# Tuning a nanobody against an ArnR1-like winged helix-turn-helix protein

The target, an ArnR1-like winged helix-turn-helix domain-containing protein from a Nitrososphaerota archaeon: MPSDDSSVASETTAQTAPSNPPMAQQQIARRGRTEIMASLLEAAKEAKSRTHLMYASELDSRGLKKYLSFLISKNFVELQSRSTTRYRITTKGLEFLETHRKLESLQSV

The starting binder, a 120-residue nanobody: DVQLVESGGGLVQAGGSLGLSCAASGTDDSGLIMGWYRQAPGKQREMVATSFYLGPTKYADSAKGRFTISRDNAKNTVYLQMNSLKPEDTAVYYCNYNDWGDDGPLRSYWGQGTQVTVSS

A model of the two together, with the target as the first chain:
């Protein structure tokens, strides 16, 4: 029996433990509206079902309905309905996401 | 099963106003997208106004500035206020409700329509 072990090197960011635990935990527990939108847009780069987006965003049905309705209304996400209903990022949504990512990158420097 | 009941249509003179309403029953939640469409004799059904759940509204060019869509999510009701009516607004107006439901095909529900007639 061949034993294949293809180690995929994971680049681990060195995590120094002097971080302030209450602040770090607060940051992890609090998600801003723009971060939630960005996570939904990232997940929707390929067309995704409502159920998939609920899992990807960790939103309940009512929260996802609010965010998807907003994203559709701004033409950041398009609705594709055939045998299933799926949601996919648009060109305008991708521009928004890329701008958000650039802003995050600048702030981390 | 979702059922839609439109009301408020009728005959009005040019320059007048009408308010339409449409109540959705058979569901506890508001639709993702609700709206008003119209169909004049010999024409295809066209969008007039659309209301997104807790979001903005959109209007056909022919309706902008004259018509206002609103919704009351607690009553599962959508309204269309039509002002400065013109004879070319004469049509059957249909309420549209799009289910939030599940991952299946988008369920789109339509009312039976209410006649709006604008005399010159």
């Amino acid at each position: 029996m061949p034993s294949d072990d293809s180690s995929v090197a994971s680049e681990t960011t060195a995590q120094t433990a002097p971080s302030n635990p209450p602040m770090a935990q607060q940051q992890i527990a609090r998600r801003g509206r723009t971060e939630i939108m960005a996570s939904l847009l990232e997940a929707a780069k390929e067309a995704k079902s409502r159920t998939h987006l609920m899992y990807a965003s960790e939103l309940d049905s009512r929260g996802l309905k609010k965010y998807l309705s907003f994203l559709i209304s701004k033409n950041f996400v398009e609705l594709q309905s055939r045998s299933t209903t799926r949601y996919r990022i648009t060109t305008k949504g991708l521009e928004f996401l890329e701008t958000h990512r650039k802003l995050e990158s600048l702030q981390s420097v | 099963d979702v059922q839609l009941v439109e009301s408020g249509g009728g005959l009005v003179q040019a320059g007048g106003s009408l308010g339409l309403s449409c109540a959705a029953s058979g569901t506890d939640d508001s639709g993702l997208i609700m709206g008003w469409y119209r169909q004049a004799p010999g024409k295809q059904r066209e969008m007039v106004a659309t209301s997104f759940y807790l979001g903005p509204t959109k209007y056909a060019d022919s309706a902008k500035g004259r018509f206002t869509i609103s919704r009351d999510n607690a009553k599962n009701t959508v309204y269309l206020q039509m002002n400065s009516l013109k004879p070319e607004d004469t049509a059957v107006y249909y309420c549209n409700y799009n289910d939030w439901g599940d991952d299946g095909p988008l369920r789109s529900y339509w009312g039976q329509g209410t006649q709006v007639t604008v005399s010159s």

The target site combined a helical surface, including Arg50 and the lysine-rich stretch from Ser61 to Lys74, with strands and a loop between Leu79 and Tyr87. Numbering is sequential along each chain, rather than following an antibody scheme.

Every structure and binding effect described here was computed, not measured. Each design made one change to the incumbent, the best binder so far.

## 1. Trp100 to Arg

Changing Trp100 to Arg in CDR3 was predicted to weaken binding greatly. The tryptophan had rested against target Arg50, Leu64, Lys65 and Leu68 and hydrogen-bonded to Ser61. Arginine gave no reliable binding arrangement, plausibly because it replaced a broad ring with positive charge among positive neighbours.

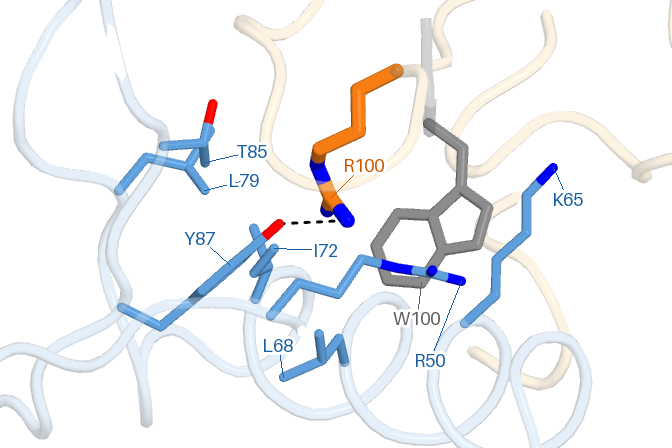
Trp100 to Arg, with the old side chain gray, the new one orange and target residues, including Arg50, Lys65 and Leu68, blue. The close-ups each come from a single predicted structure, whose polar contacts are dashed; the discussion ignores those that don't recur across predictions.

## 2. Gly31 to Leu

Gly31 to Leu in CDR1 left the nanobody less likely to bind, by the model. Glycine had no stable target contact, yet the variant could not be placed confidently. The loop may have needed glycine's compactness or flexibility.

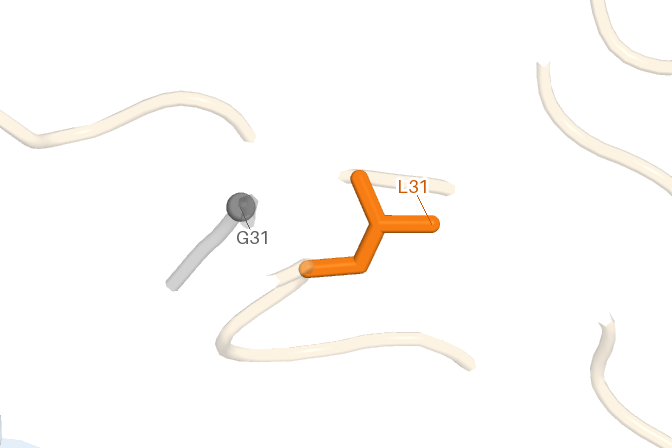
Gly31 to Leu, with no target residue near enough to draw.

## 3. Ser30 to Gln

With Ser30 to Gln in CDR1, predicted binding stayed level, and serine was kept. Both residues hydrogen-bonded to target Lys65 through their backbone, which probably made the side chain unimportant.

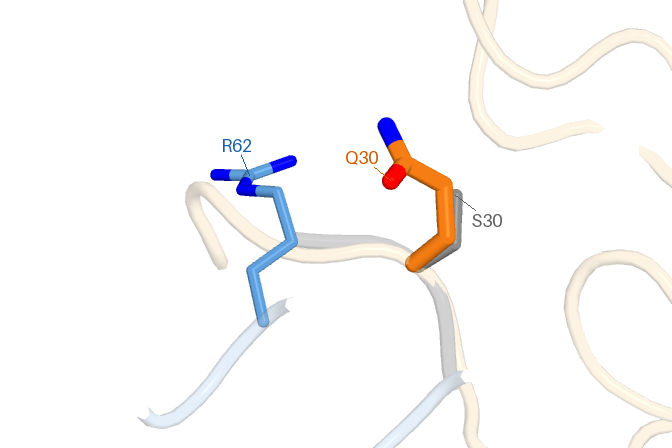
Ser30 to Gln near target Arg62, with the old binder laid onto the new pose.

## 4. Gly31 to Asn

Gly31 to Asn was expected to hurt. Like leucine, asparagine left the binder's placement uncertain. Setbacks with both a greasy and a polar residue suggested a constraint on space or backbone shape.

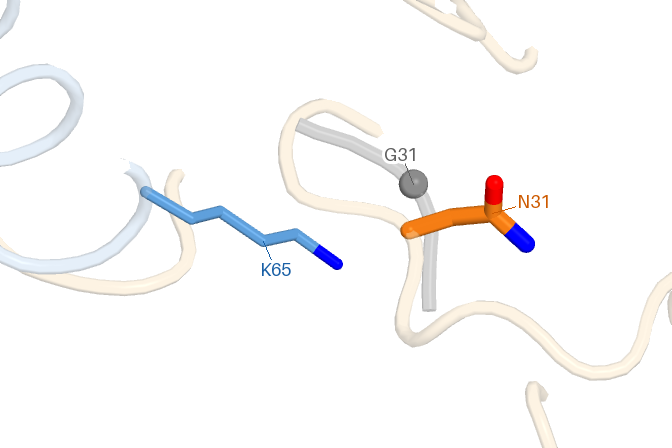
Gly31 to Asn near target Lys65, overlaid on the earlier design's pose.

## 5. Leu32 to Thr

The CDR1 change Leu32 to Thr was inferior by the score. Leucine had leaned on target Ser69, whereas threonine yielded no dependable complex. Its shorter, more polar side chain may have filled the space poorly.

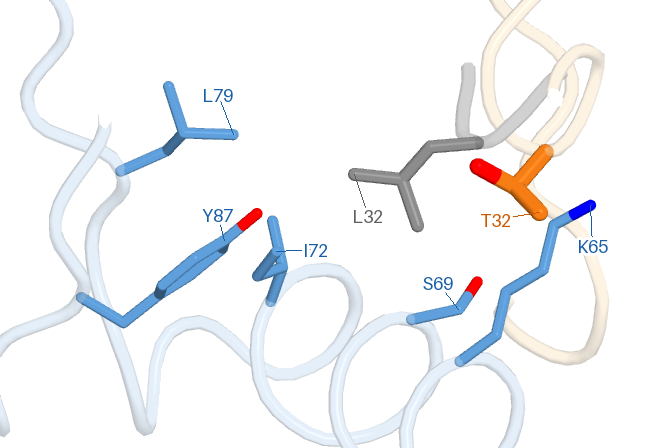
Leu32 to Thr near target Lys65, Ser69 and Ile72, overlaid on the earlier design's pose.

## 6. Pro56 to Asp

Pro56 to Asp in CDR2 improved the modelled interface, and this design became the incumbent. Proline had simply rested against target Ser73. Aspartate kept that contact, hydrogen-bonded to the serine and formed a salt bridge with target Lys74, a likely benefit of matching charges. Elsewhere, binder Asp29 paired with target Arg62 and binder Leu32 reached target Lys65, while binder Asp103 lost its bond to the backbone of target Arg50.

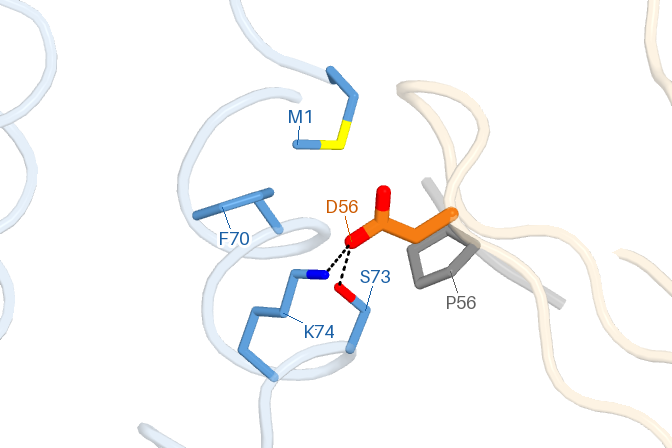
Pro56 to Asp beside target Phe70, Ser73 and Lys74.

## 7. Tyr53 to Phe

Tyr53 to Phe in CDR2 was predicted to weaken binding. Both rings lay against target Lys65 and Lys66, and phenylalanine's backbone bonded to target Ser69. Binder Asp103 lost a backbone bond with target Thr85, but local contacts did not explain the cost of removing the hydroxyl.

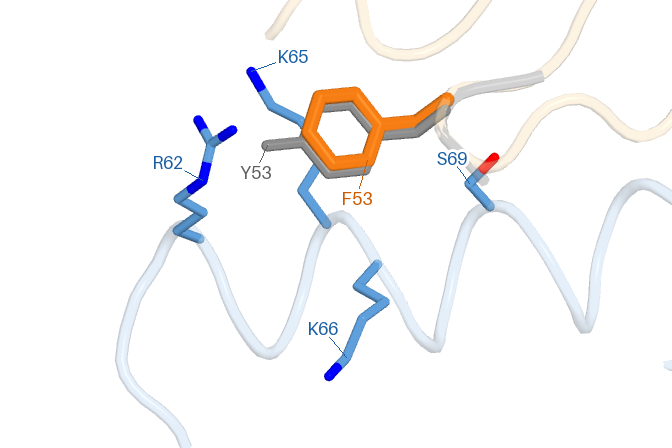
Tyr53 to Phe among target Arg62, Lys65, Lys66 and Ser69.

## 8. Gly104 to His

The modelled interface deteriorated with Gly104 to His in CDR3. Histidine extended glycine's backbone bonding with target Thr85, and binder Asp102 and Pro105 gained contacts. However, binder Asp103 lost contacts with target Ser49 and the Thr51 backbone, and binder Leu32 left target Lys65. Accommodating a ring may have distorted the loop.

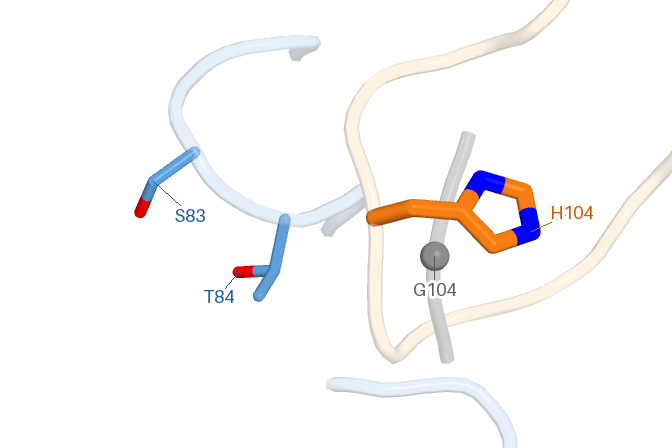
Gly104 to His beside target Ser83 and Thr84.

## 9. Gly101 to Ser

Gly101 to Ser in CDR3 made no appreciable difference to predicted binding and was not adopted. Glycine had only grazed target Arg50, and serine held no lasting contact, though the backbone of binder Asp102 now bonded to that arginine.

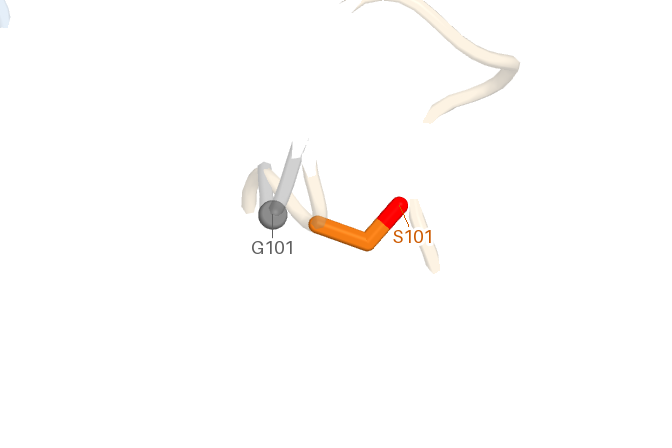
Gly101 to Ser, with no target residue within drawing range.

## 10. Tyr53 to His

By the model, Tyr53 to His made binding less likely. The smaller ring retained target Lys65 but lost Lys66, while its backbone bonded to target Ser69. Salt bridges from binder Asp29 to target Arg62 and binder Asp99 to target Lys65 also vanished, suggesting that tyrosine supported the surrounding contacts.

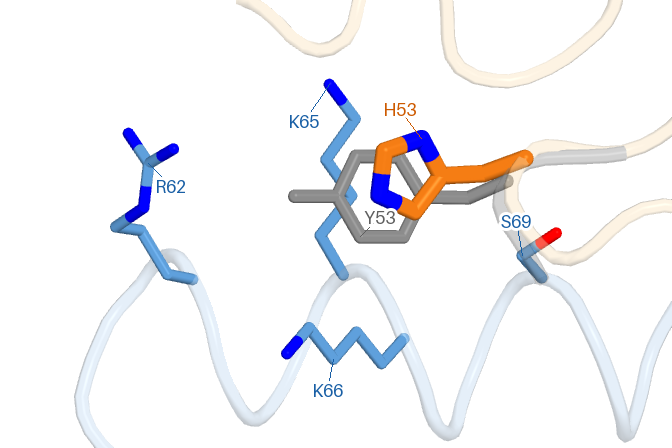
Tyr53 to His among target Arg62, Lys65, Lys66 and Ser69.

## 11. Pro105 to Asn

Pro105 to Asn in CDR3 was predicted to strengthen binding greatly, and it joined Asp56 in the incumbent. Proline had touched target Ser83; asparagine lay against target Thr84 and hydrogen-bonded to the Thr85 backbone. The binder shifted: its Trp100 left target Leu68 and bonded to Tyr87, while its Asp103 lost contacts with target Ser49 and Thr51. Exchanging a rigid ring for an amide probably let the loop fit the strand better.

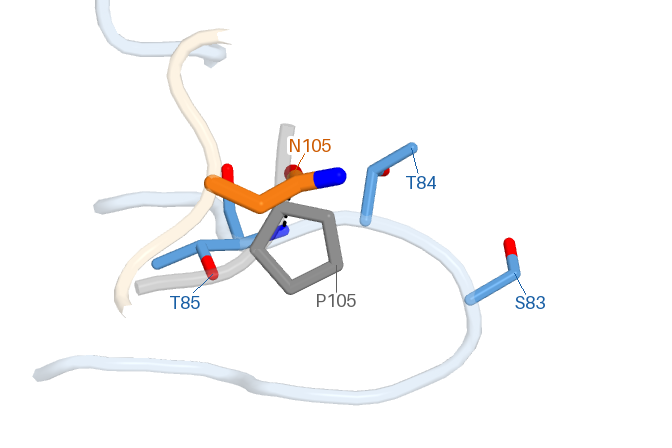
Pro105 to Asn near target Ser83, Thr84 and Thr85, with the old binder laid onto the new pose.

## 12. Leu54 to Asn

The CDR2 change Leu54 to Asn was superior by the score and was carried forward. Leucine had contacted only target Lys66. Asparagine also reached target Ser69 and Phe70, with a backbone hydrogen bond to Ser69. A more compact side chain may have let the loop settle against the helix.

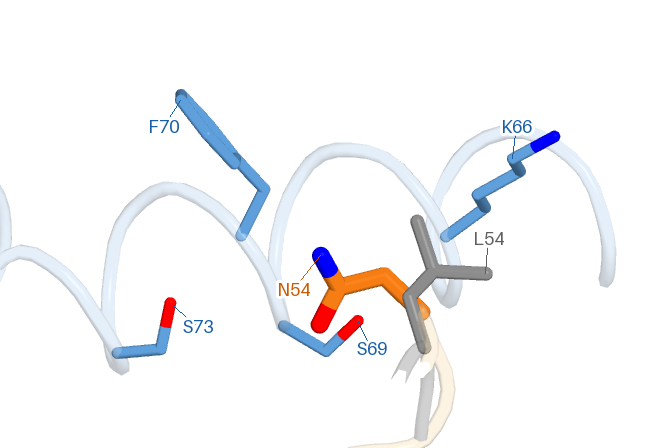
Leu54 to Asn beside target Lys66, Ser69, Phe70 and Ser73.

## 13. Leu106 to Trp

Leu106 to Trp in CDR3 was expected to hurt binding. Tryptophan preserved leucine's contacts with target Leu79 and Thr85, but its bulk apparently displaced neighbours. Despite new loop contacts with target Arg50 and Leu68, binder Trp100 lost target Ser61 and Tyr87, and binder Asn105 lost target Thr84.

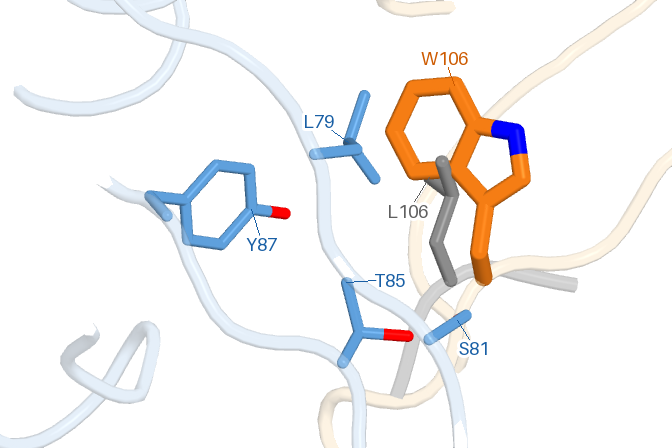
Leu106 to Trp among target Leu79, Ser81, Thr85 and Tyr87.

## 14. Asp28 to Leu

Asp28 to Leu in CDR1 was roughly equivalent by the score, so the incumbent stood. Aspartate had merely brushed target Arg62, and leucine found no regular partner.

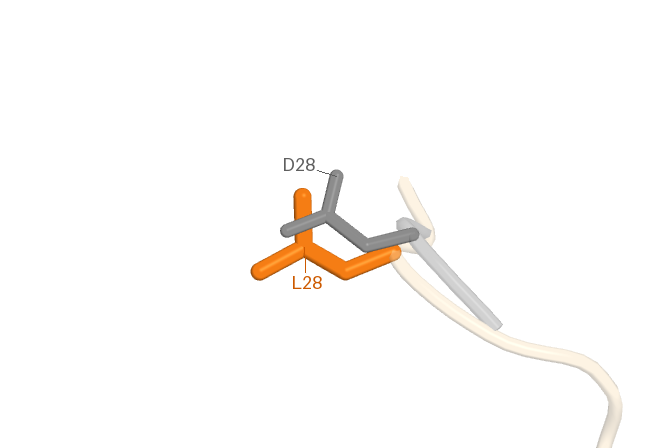
Asp28 to Leu, with no target residue close enough to show.

## 15. Asn54 to Val

Predicted binding held steady with Asn54 to Val, and asparagine stayed. Valine kept the contacts with target Lys66 and Phe70 and the bond to Ser69, adding a bond between its backbone and Phe70's. Since a nonpolar residue served equally well, the advantage over leucine probably came from size rather than polarity.

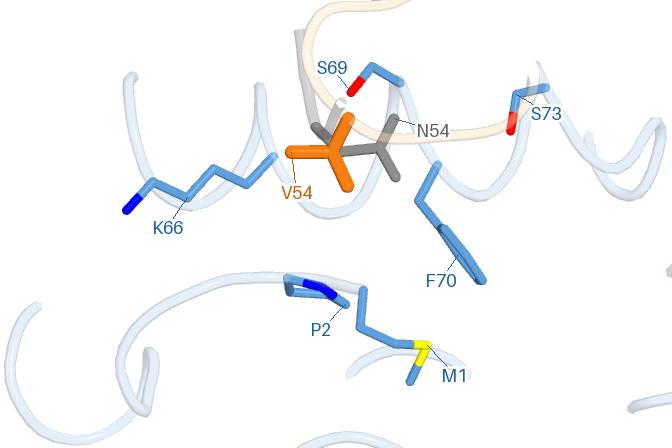
Asn54 to Val beside target Lys66, Ser69, Phe70 and Ser73.

## 16. Phe52 to Gln

With Phe52 to Gln in CDR2, the modelled interface deteriorated sharply. Phenylalanine had covered target Ile72 and Ser73. Glutamine reached only the serine, and binder Asn54 lost target Lys66. A flexible amide seemed a poor substitute for a ring against hydrophobic isoleucine.

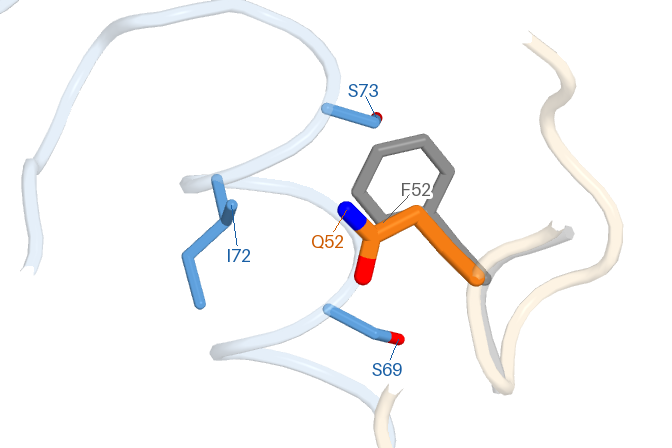
Phe52 to Gln beside target Ser69, Ile72 and Ser73.

## 17. Lys58 to Asn

Lys58 to Asn in CDR2 was expected neither to help nor to hurt, and was not retained. Lysine's contact with target Ser73 disappeared without replacement, suggesting that it had contributed little.

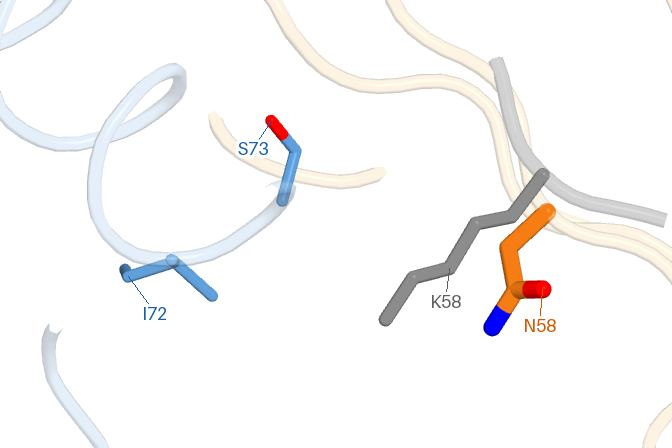
Lys58 to Asn near target Ile72 and Ser73.

## 18. Asp28 to Ile

Asp28 to Ile left the design about as likely to bind, by the model, and aspartate remained. Isoleucine, like leucine, gave up the marginal contact with target Arg62, consistent with a peripheral position.

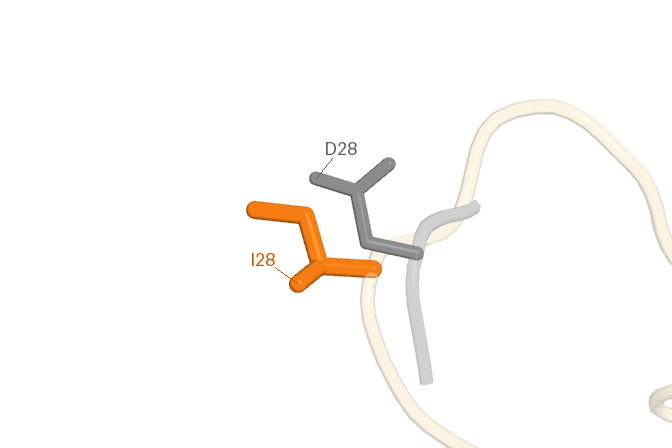
Asp28 to Ile, with no target residue near enough to appear.

## 19. Tyr53 to Asn

Tyr53 to Asn was far inferior by the score. Tyrosine had lain along target Lys65 and Lys66, but asparagine produced no trustworthy placement. The milder setbacks with phenylalanine and histidine suggested that a ring mattered against the lysines' hydrocarbon stems, with tyrosine fitting best.

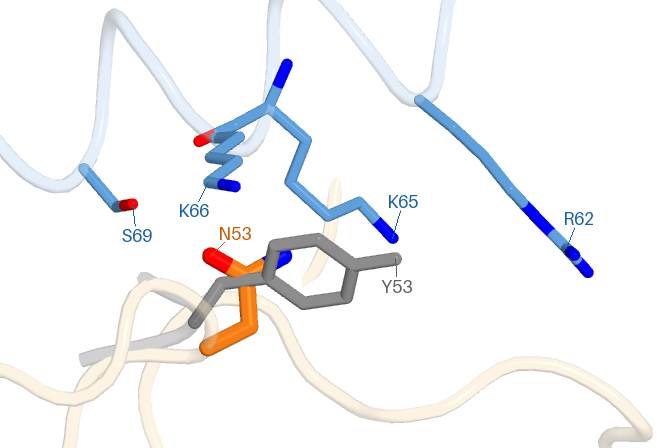
Tyr53 to Asn near target Lys65 and Lys66, overlaid on the earlier design's pose.

## What this target wants from a binder

Design 12 was the overall best, combining Pro56 to Asp, Pro105 to Asn and Leu54 to Asn. By the model, it was far more likely to bind than the starting nanobody, and its interface was confidently predicted.

Its sequence: DVQLVESGGGLVQAGGSLGLSCAASGTDDSGLIMGWYRQAPGKQREMVATSFYNGDTKYADSAKGRFTISRDNAKNTVYLQMNSLKPEDTAVYYCNYNDWGDDGNLRSYWGQGTQVTVSS

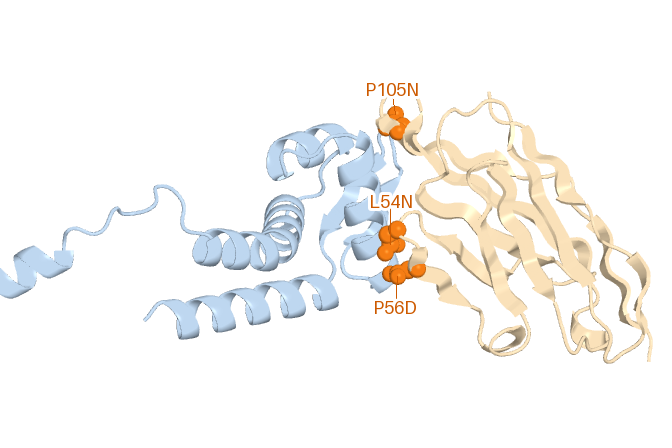
The final complex, with the target pale blue, the binder pale orange and the changed side chains as orange spheres.

The predictions favored aromatic binder residues against the helical surface: Phe52 on target Ile72, Tyr53 along target Lys65 and Lys66, and Trp100 against target Arg50, Leu64 and Lys65. Around these, binder Asp29, Asp56 and Asp99 met the target's positive charges, although only position 56 was tested directly.

The model also preferred a compact Asn or Val at binder position 54, Asn105 bonding to the target's strand backbone, and Leu106 against target Leu79 and Thr85. Binder positions 28, 30, 58 and 101 tolerated the changes tried without benefit. The predictions argued against replacing the binder's key aromatics, adding bulk at Gly31, Gly104 or Leu106, or exchanging Leu32 for the shorter, polar threonine.